Scientist: The target is a chorismate mutase from Bacteroidota: MKIKHIALTVLAILGLGFCRSYAQTTAPDNTLAINRQKIDSLDKMLIQVLGERERVVKEIGIYKAKNNIPSLQAARFQQVLNKGIEAGKKEGLSAEFVTDLLNAIHKESLRIEDSLKVK

The starting antibody Fv, numbered sequentially along each chain (H: heavy, L: light, target residues unprefixed), is: VH: EVQLVESGGGVVQPGGSLRLSCVASGFTSRYSYDNWVRQAPGKGLEWVAFVLYETGSKYYAESVRGRFTISRDDSKNTVFLQMDSLRPEDTAIYYCAKLPQILEGGRVGFVIEHWGQGTLVTVSS VL: QSALTQPASVSGSPGQSITISCTGTSSEVEDVDFVSWYRQHPGEAPKAIIFDNSRRASGISNRFSGSKFGNTASLTISGLQAEDEADYYCAAFTDSGKYLFGGGTKVTVL

Predicted complex (target, then binder):
């Protein structure tokens, strides 16, 4: 009788030890989840800024179409690229990455501006 | 070493057609304005057309608009110039030239560092 | 028909300095950046000498210098030598998206 109660008490104490270990396990380092939420927020801001940028591009495109100005302004884009590469260095971004990014944006900008022209 | 080799020049009658090719080797930048530039005998350089690699956007000199078509085959690193309705004033040496957005070695700069040797087009009866 | 105007010729004696101008002849080339200069010896393809208004191309002597003020770019060759006898072209993009060459300048070394 007493040994059976002691065994049950010992299992209950071990069970509390497992709960403590389980509770410590259930309060894990949430570093990955927290940083993924930060990235999701930054990605939302990035898309919003790009959207605003391309709305400004559309306004420029309306002006260009009205005045028979071609969509591509190569010297202006090269200035944007050079400034972006210099700013990217300060952010730890490679010149190759910034070049890829700005060319992708420029491709969308040209698509928008070309869509405004009567062919 | 970067090399640009033009081909497809020749003698053709007015109203005829020619297709020029430019094969690039040793060039690693994928962002460039691929150009054709011509030089009539005893005359200066005249820009003809370019295509921007990333967008495929094409621009032409007014003197060739509607008659010439620039294109690329990226799988072969080749630029083409289709020349239709040729005129005697199209007689020239035709150069291909690459205007990269980024120079070799990742250096900032905006210049044609590499020219082909040219291919002669003669439009004559 | 070029929107970039160059003198047809410039001459100088060995050891002198000469300057070649390149001027936008329409408002569409005013204040353009990225002016380039190309040298062409007879029977050869052009070779870049100056780019981005004032930077020397690889392997180009420091006798060559470029500058830009307003709609006028300049190429200066100091210490003129016989091998500098060639045709020289400026080039730039226009506000209309075209790439233009100047009419060219023949440099004669006397």
């Amino acid at each position: 009788m007493k040994i059976k109660h002691i065994a049950l008490t010992v299992l209950a104490i071990l069970g509390l030890g497992f709960c403590r270990s389980y509770a410590q396990t259930t309060a894990p380092d949430n570093t990955l989840a927290i940083n993924r939420q930060k990235i999701d927020s930054l990605d939302k801001m990035l898309i919003q800024v790009l959207g605003e940028r391309e709305r400004v591009v559309k306004e420029i495109g309306i002006y260009k179409a009205k005045n028979n100005i071609p969509s591509l302004q190569a010297a202006r884009f090269q200035q944007v690229l050079n400034k972006g590469i210099e700013a990217g260095k300060k952010e730890g971004l490679s010149a190759e990455f910034v070049t890829d990014l700005l060319n992708a944006i420029h491709k969308e900008s040209l698509r928008i501006e070309d869509s405004l022209k009567v062919k | 070493e970067v090399q640009l080799v033009e081909s497809g020049g020749g003698v053709v009658q007015p109203g005829g057609s020619l297709r020029l090719s430019c094969v690039a080797s040793g060039f690693t930048s994928r962002y460039s304005y691929d150009n054709w530039v011509r030089q009539a005998p005893g005359k200066g350089l005249e820009w003809v057309a370019f295509v921007l690699y990333e967008t495929g956007s094409k621009y032409y000199a007014e003197s060739v608009r509607g008659r010439f078509t620039i294109s690329r085959d990226d799988s072969k690193n080749t630029v083409f110039l289709q020349m239709d309705s040729l005129r005697p004033e199209d007689t020239a040496i035709y150069y291909c030239a690459k205007l990269p957005q980024i120079l070799e070695g990742g250096r900032v700069g905006f210049v044609i560092e590499h020219w082909g040797q040219g291919t002669l087009v003669t439009v004559s009866s | 028909q070029s929107a970039l105007t160059q003198p047809a010729s410039v001459s100088g004696s060995p050891g002198q300095s000469i300057t070649i101008s390149c001027t936008g002849t329409s408002s569409e080339v005013e204040d353009v950046d990225f002016v380039s200069w190309y040298r062409q010896h007879p029977g050869e393809a052009p070779k870049a000498i100056i780019f981005d208004n004032s930077r020397r191309a690889s392997g180009i002597s420091n006798r060559f210098s470029g500058s830009k003020f307003g709609n006028t770019a300049s190429l200066t060759i100091s210490g003129l030598q016989a091998e500098d006898e060639a045709d020289y072209y400026c080039a730039a993009f226009t506000d209309s998206g075209k790439y233009l060459f100047g009419g060219g300048t023949k440099v004669t070394v006397l």

Colleague: Every structure and outcome here is a computed prediction about the interface, not a measurement.

Scientist: What happens with proline in place of L:Asp95, in CDR-L3?

Colleague: The calculation disfavors it. The aspartate has no stable target contact to lose, yet the variant cannot be placed reliably. Proline may constrain the loop unhelpfully.

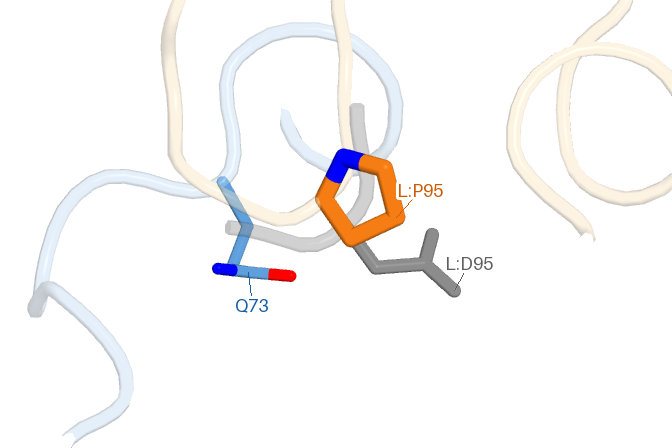
Proline in place of L:Asp95 near target Gln73, with the old side chain gray, the new one orange and the target blue. Each close-up shows one of several predicted models, with close polar atoms joined by dashes; the description keeps to bonds found in a majority of the models.

Scientist: And histidine in place of H:Tyr33, with tyrosine in place of both H:Ser57 and H:Phe110?

Colleague: That combination is disfavored. Originally, H:Tyr33 rests against Leu72 and Ala74, H:Ser57 grazes Leu110, and H:Phe110 lies against Gln78. The variant's position is uncertain, so no single substitution can be blamed.

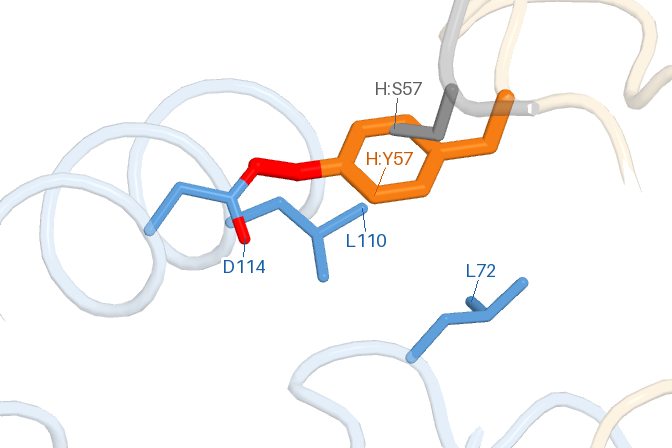
Tyrosine in place of H:Ser57, with target Leu72, Leu110 and Asp114.

Scientist: What about valine in place of H:Tyr31 and glutamine in place of H:Glu54?

Colleague: The pair is disfavored, with no dependable binding arrangement predicted. H:Tyr31 in CDR-H1 contacts Thr99, Asp100 and Asn103 and hydrogen-bonds to Asp100, while H:Glu54 touches Asn103. Valine's side chain cannot make that bond, which may contribute.

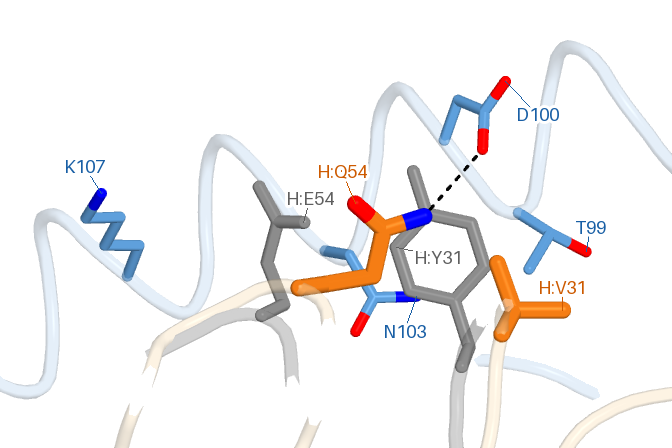
Valine in place of H:Tyr31 and glutamine in place of H:Glu54, with target Thr99, Asp100, Asn103 and Lys107.

Scientist: Suppose we put aspartate in place of H:Gly106 and glutamate in place of L:Asp33?

Colleague: The calculation probably disfavors that. The glycine, in CDR-H3, has no lasting contact, and L:Asp33, in CDR-L1, only brushes Gln79. The new geometry is too uncertain to explain the result.

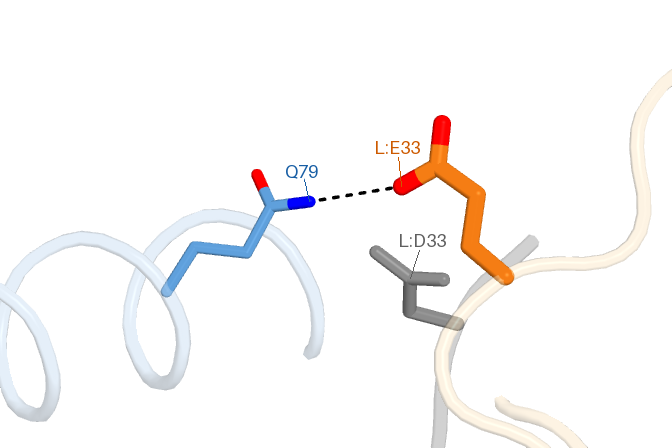
Glutamate in place of L:Asp33, with target Gln79.

Scientist: How about glutamate in place of L:Asp33 with isoleucine in place of H:Leu52?

Colleague: This variant is favored and becomes the incumbent. In CDR-H2, the leucine only skims Leu72, His106 and Leu110, whereas isoleucine settles against Leu72. Glutamate, one carbon longer than aspartate, hydrogen-bonds to Gln79. Elsewhere, H:Phe110 gains Phe77 and Leu81, and H:Gln101 gains Phe77 but loses a backbone hydrogen bond to Gln78. Either substitution could be responsible.

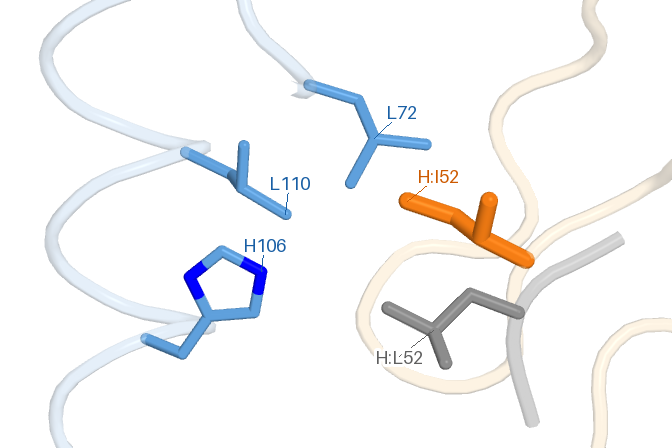
Isoleucine in place of H:Leu52, with target Leu72, His106 and Leu110.

Scientist: On that incumbent, what does aspartate in place of H:Gly106 do alone?

Colleague: It is disfavored. Glycine makes no persistent contact, and the variant finds no trustworthy placement, so the contacts offer no explanation.

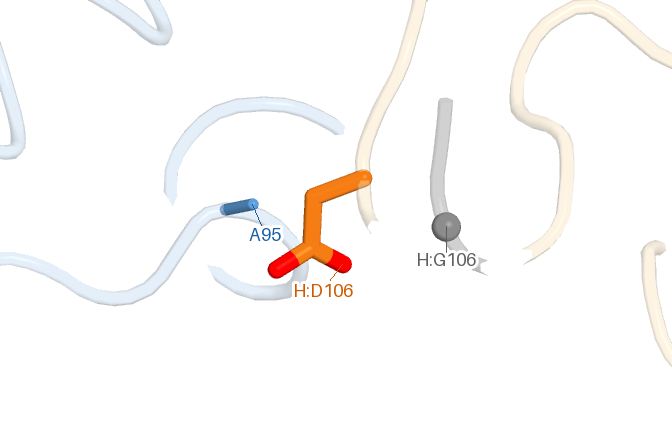
Aspartate in place of H:Gly106, with target Ala95.

Scientist: And threonine in place of H:Ser57 with asparagine in place of H:Tyr59?

Colleague: The calculation strongly disfavors them. In the incumbent, H:Ser57 just reaches Asp114, while H:Tyr59 lies against Leu72 and hydrogen-bonds to its backbone. The variant's contacts are unclear, but losing that aromatic ring is a plausible cost.

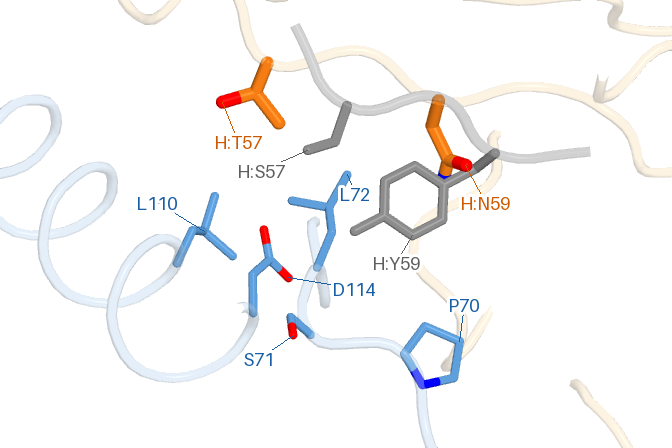
Asparagine in place of H:Tyr59 and threonine in place of H:Ser57, with target Pro70, Ser71, Leu72, Leu110 and Asp114.

Scientist: What about aspartate in place of H:Gly106, glycine in place of L:Ser96 and alanine in place of L:Gly97?

Colleague: Together they are favored, and all three carry forward. In CDR-L3, L:Ser96 only grazes Pro70, while its replacement makes a main-chain hydrogen bond with Ala74. L:Ala97 nestles against Pro70 and Leu72, which glycine scarcely reaches. H:Asp106 now touches Ala95. Since that aspartate is disfavored alone, the light-chain pair probably supplies or enables the gain.

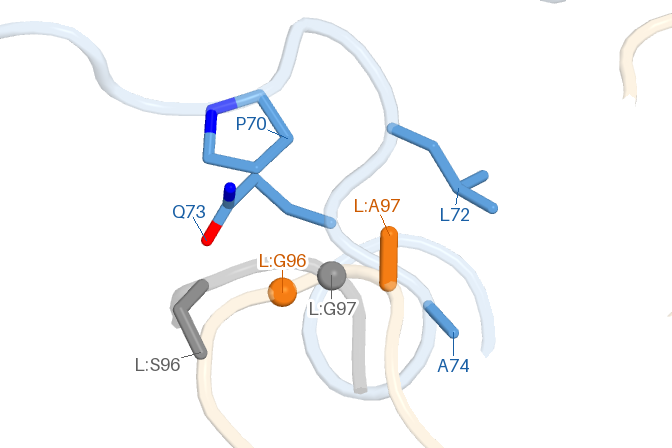
Alanine in place of L:Gly97 and glycine in place of L:Ser96, with target Pro70, Leu72, Gln73 and Ala74.

Scientist: What comes of valine in place of H:Pro100, in CDR-H3?

Colleague: It is strongly favored, giving a new incumbent. Neither residue holds a target contact. Instead, H:Glu54 gains Lys107, H:Leu103 gains Ala95, and H:Ser57 hydrogen-bonds to Asp114, while H:Tyr31 loses Thr99 and H:Gln101 loses Leu81. Removing proline's ring may let the loop, and the antibody with it, settle differently.

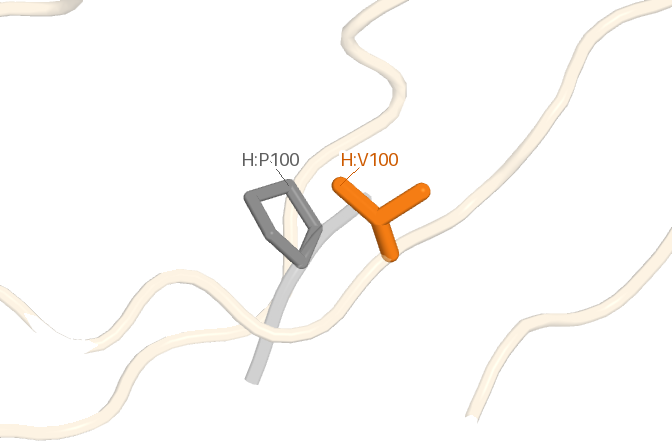
Valine in place of H:Pro100, with no target residue close enough to draw.

Scientist: Consider histidine in place of H:Tyr33, isoleucine in place of H:Val108 and arginine in place of H:Gly109.

Colleague: That set is heavily disfavored. Histidine keeps tyrosine's faint contact with Leu72 but not with Phe77. H:Val108 touches Ile85 and makes backbone hydrogen bonds to Gln78 and Asn82; isoleucine adds Leu81 and Thr99 but loses the Gln78 bond. Arginine, like glycine, merely brushes Gln78. The added bulk may distort CDR-H3, though the cause is not isolated.

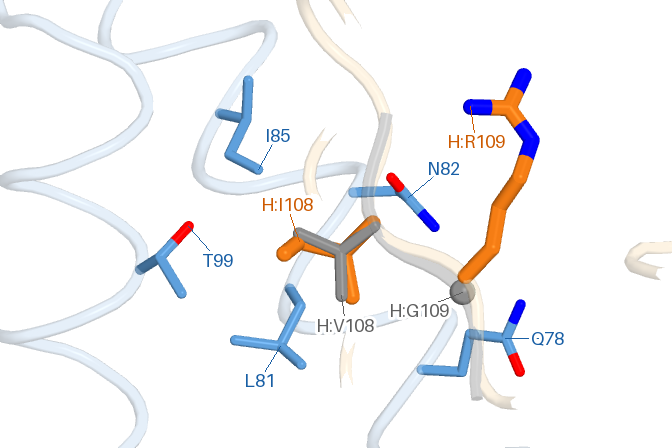
Isoleucine in place of H:Val108 and arginine in place of H:Gly109, with target Gln78, Leu81, Asn82, Ile85 and Thr99.

Scientist: And leucine in place of H:Ile52, aspartate in place of L:Glu33 and serine in place of L:Ala97?

Colleague: The calculation disfavors this variant. Leucine still meets Leu72, and aspartate keeps the hydrogen bond to Gln79 but loses the close packing. Serine retains Leu72 and loses Pro70. These small losses of fit may add up.

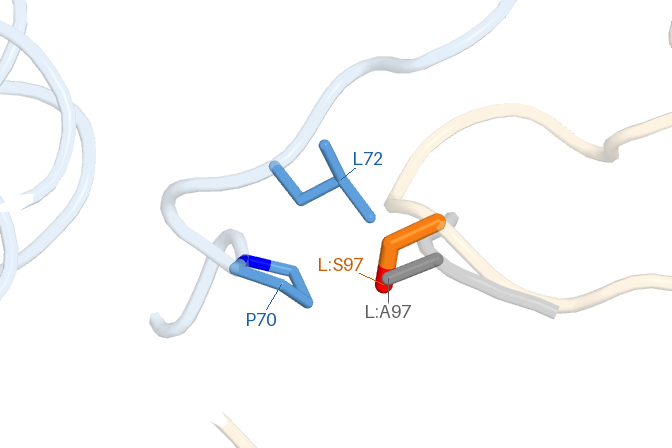
Serine in place of L:Ala97, with target Pro70 and Leu72.

Scientist: What about arginine in place of H:Glu54 and phenylalanine in place of L:Asp95?

Colleague: They are disfavored. Glutamate sits against Lys107, where arginine brings like charges together. In this incumbent, L:Asp95 contacts Gln73 and Ala75 and hydrogen-bonds to the backbone of Ala74, Ala75 and Arg76, as suits a carboxylate at a helix's start. Phenylalanine trades that network for packing against Ile69 and Gln73 and a backbone bond to Gln73. Both substitutions could hurt.

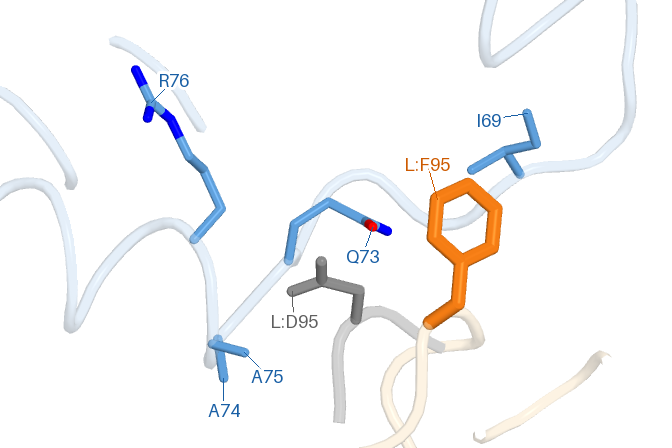
Phenylalanine in place of L:Asp95, with target Ile69, Gln73, Ala74, Ala75 and Arg76.

Scientist: And aspartate in place of L:Glu28 with glutamate in place of L:Asp31?

Colleague: The calculation has no real preference, so the incumbent stays. Neither CDR-L1 position engages the target, before or after. H:Glu54's contact with Lys107 becomes a salt bridge and H:Phe110 gains Ala74, without net benefit.

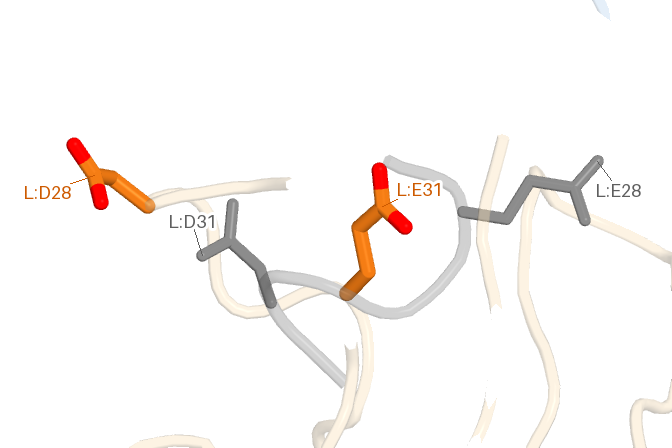
Glutamate in place of L:Asp31 and aspartate in place of L:Glu28, with no target residue close enough to draw.

Scientist: How does glutamate in place of H:Asp106 fare?

Colleague: It is neither favored nor disfavored, and is not kept. Aspartate now forms a salt bridge with Lys89, whereas glutamate only skims Asn82, Ile85, Lys89 and Ala95. That bridge therefore seems dispensable.

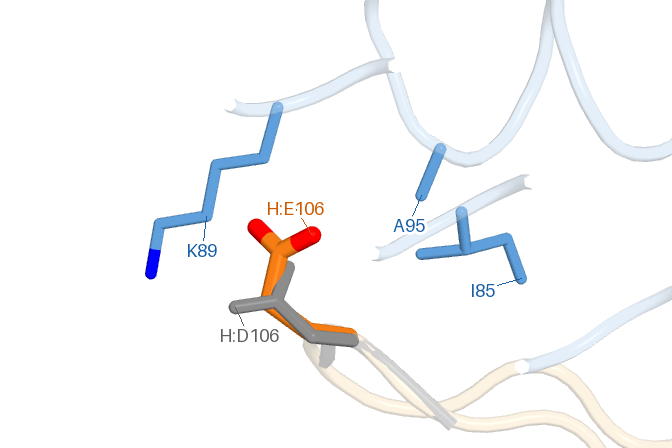
Glutamate in place of H:Asp106, with target Ile85, Lys89 and Ala95.

Scientist: Which design is best overall?

Colleague: The one carrying H:Ile52, H:Val100, H:Asp106, L:Glu33, L:Gly96 and L:Ala97. The calculation strongly favors it over the start and models its interface confidently: VH: EVQLVESGGGVVQPGGSLRLSCVASGFTSRYSYDNWVRQAPGKGLEWVAFVIYETGSKYYAESVRGRFTISRDDSKNTVFLQMDSLRPEDTAIYYCAKLVQILEGDRVGFVIEHWGQGTLVTVSS VL: QSALTQPASVSGSPGQSITISCTGTSSEVEDVEFVSWYRQHPGEAPKAIIFDNSRRASGISNRFSGSKFGNTASLTISGLQAEDEADYYCAAFTDGAKYLFGGGTKVTVL

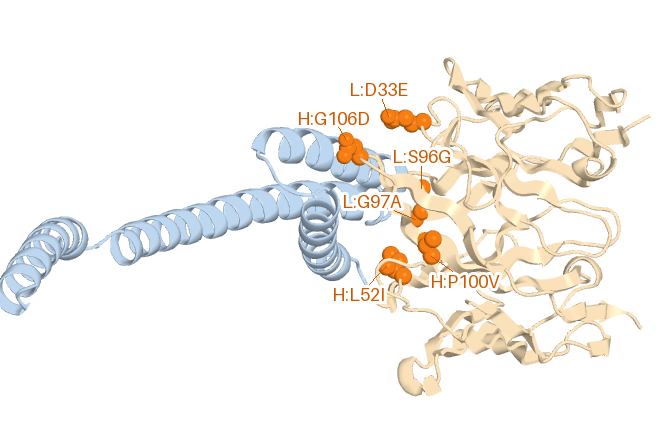
The final complex, with the target pale blue, the binder pale orange and side chains that differ from the start as orange spheres.

Scientist: So what does this target want from a binder?

Colleague: The predictions favor nonpolar cover for the Pro70 and Leu72 loop, from H:Phe50, H:Ile52, H:Tyr59, L:Phe93 and L:Ala97. The following helix takes L:Asp95's carboxylate at its start, aromatic packing from H:Phe110 and L:Phe34, L:Glu33 at Gln79, and backbone bonds from H:Val108. The helix bearing Asp100, Lys107 and Asp114 takes polar partners: H:Tyr31, an acidic H:Glu54 and H:Ser57.

Loop shape also appears important, with valine clearly preferred to proline at H:100. The predictions argue against proline at L:95 and, less certainly because the substitutions come in groups, against positive charge near Lys107, shrinking H:Tyr31 or H:Tyr59, and extra bulk at H:108 and H:109.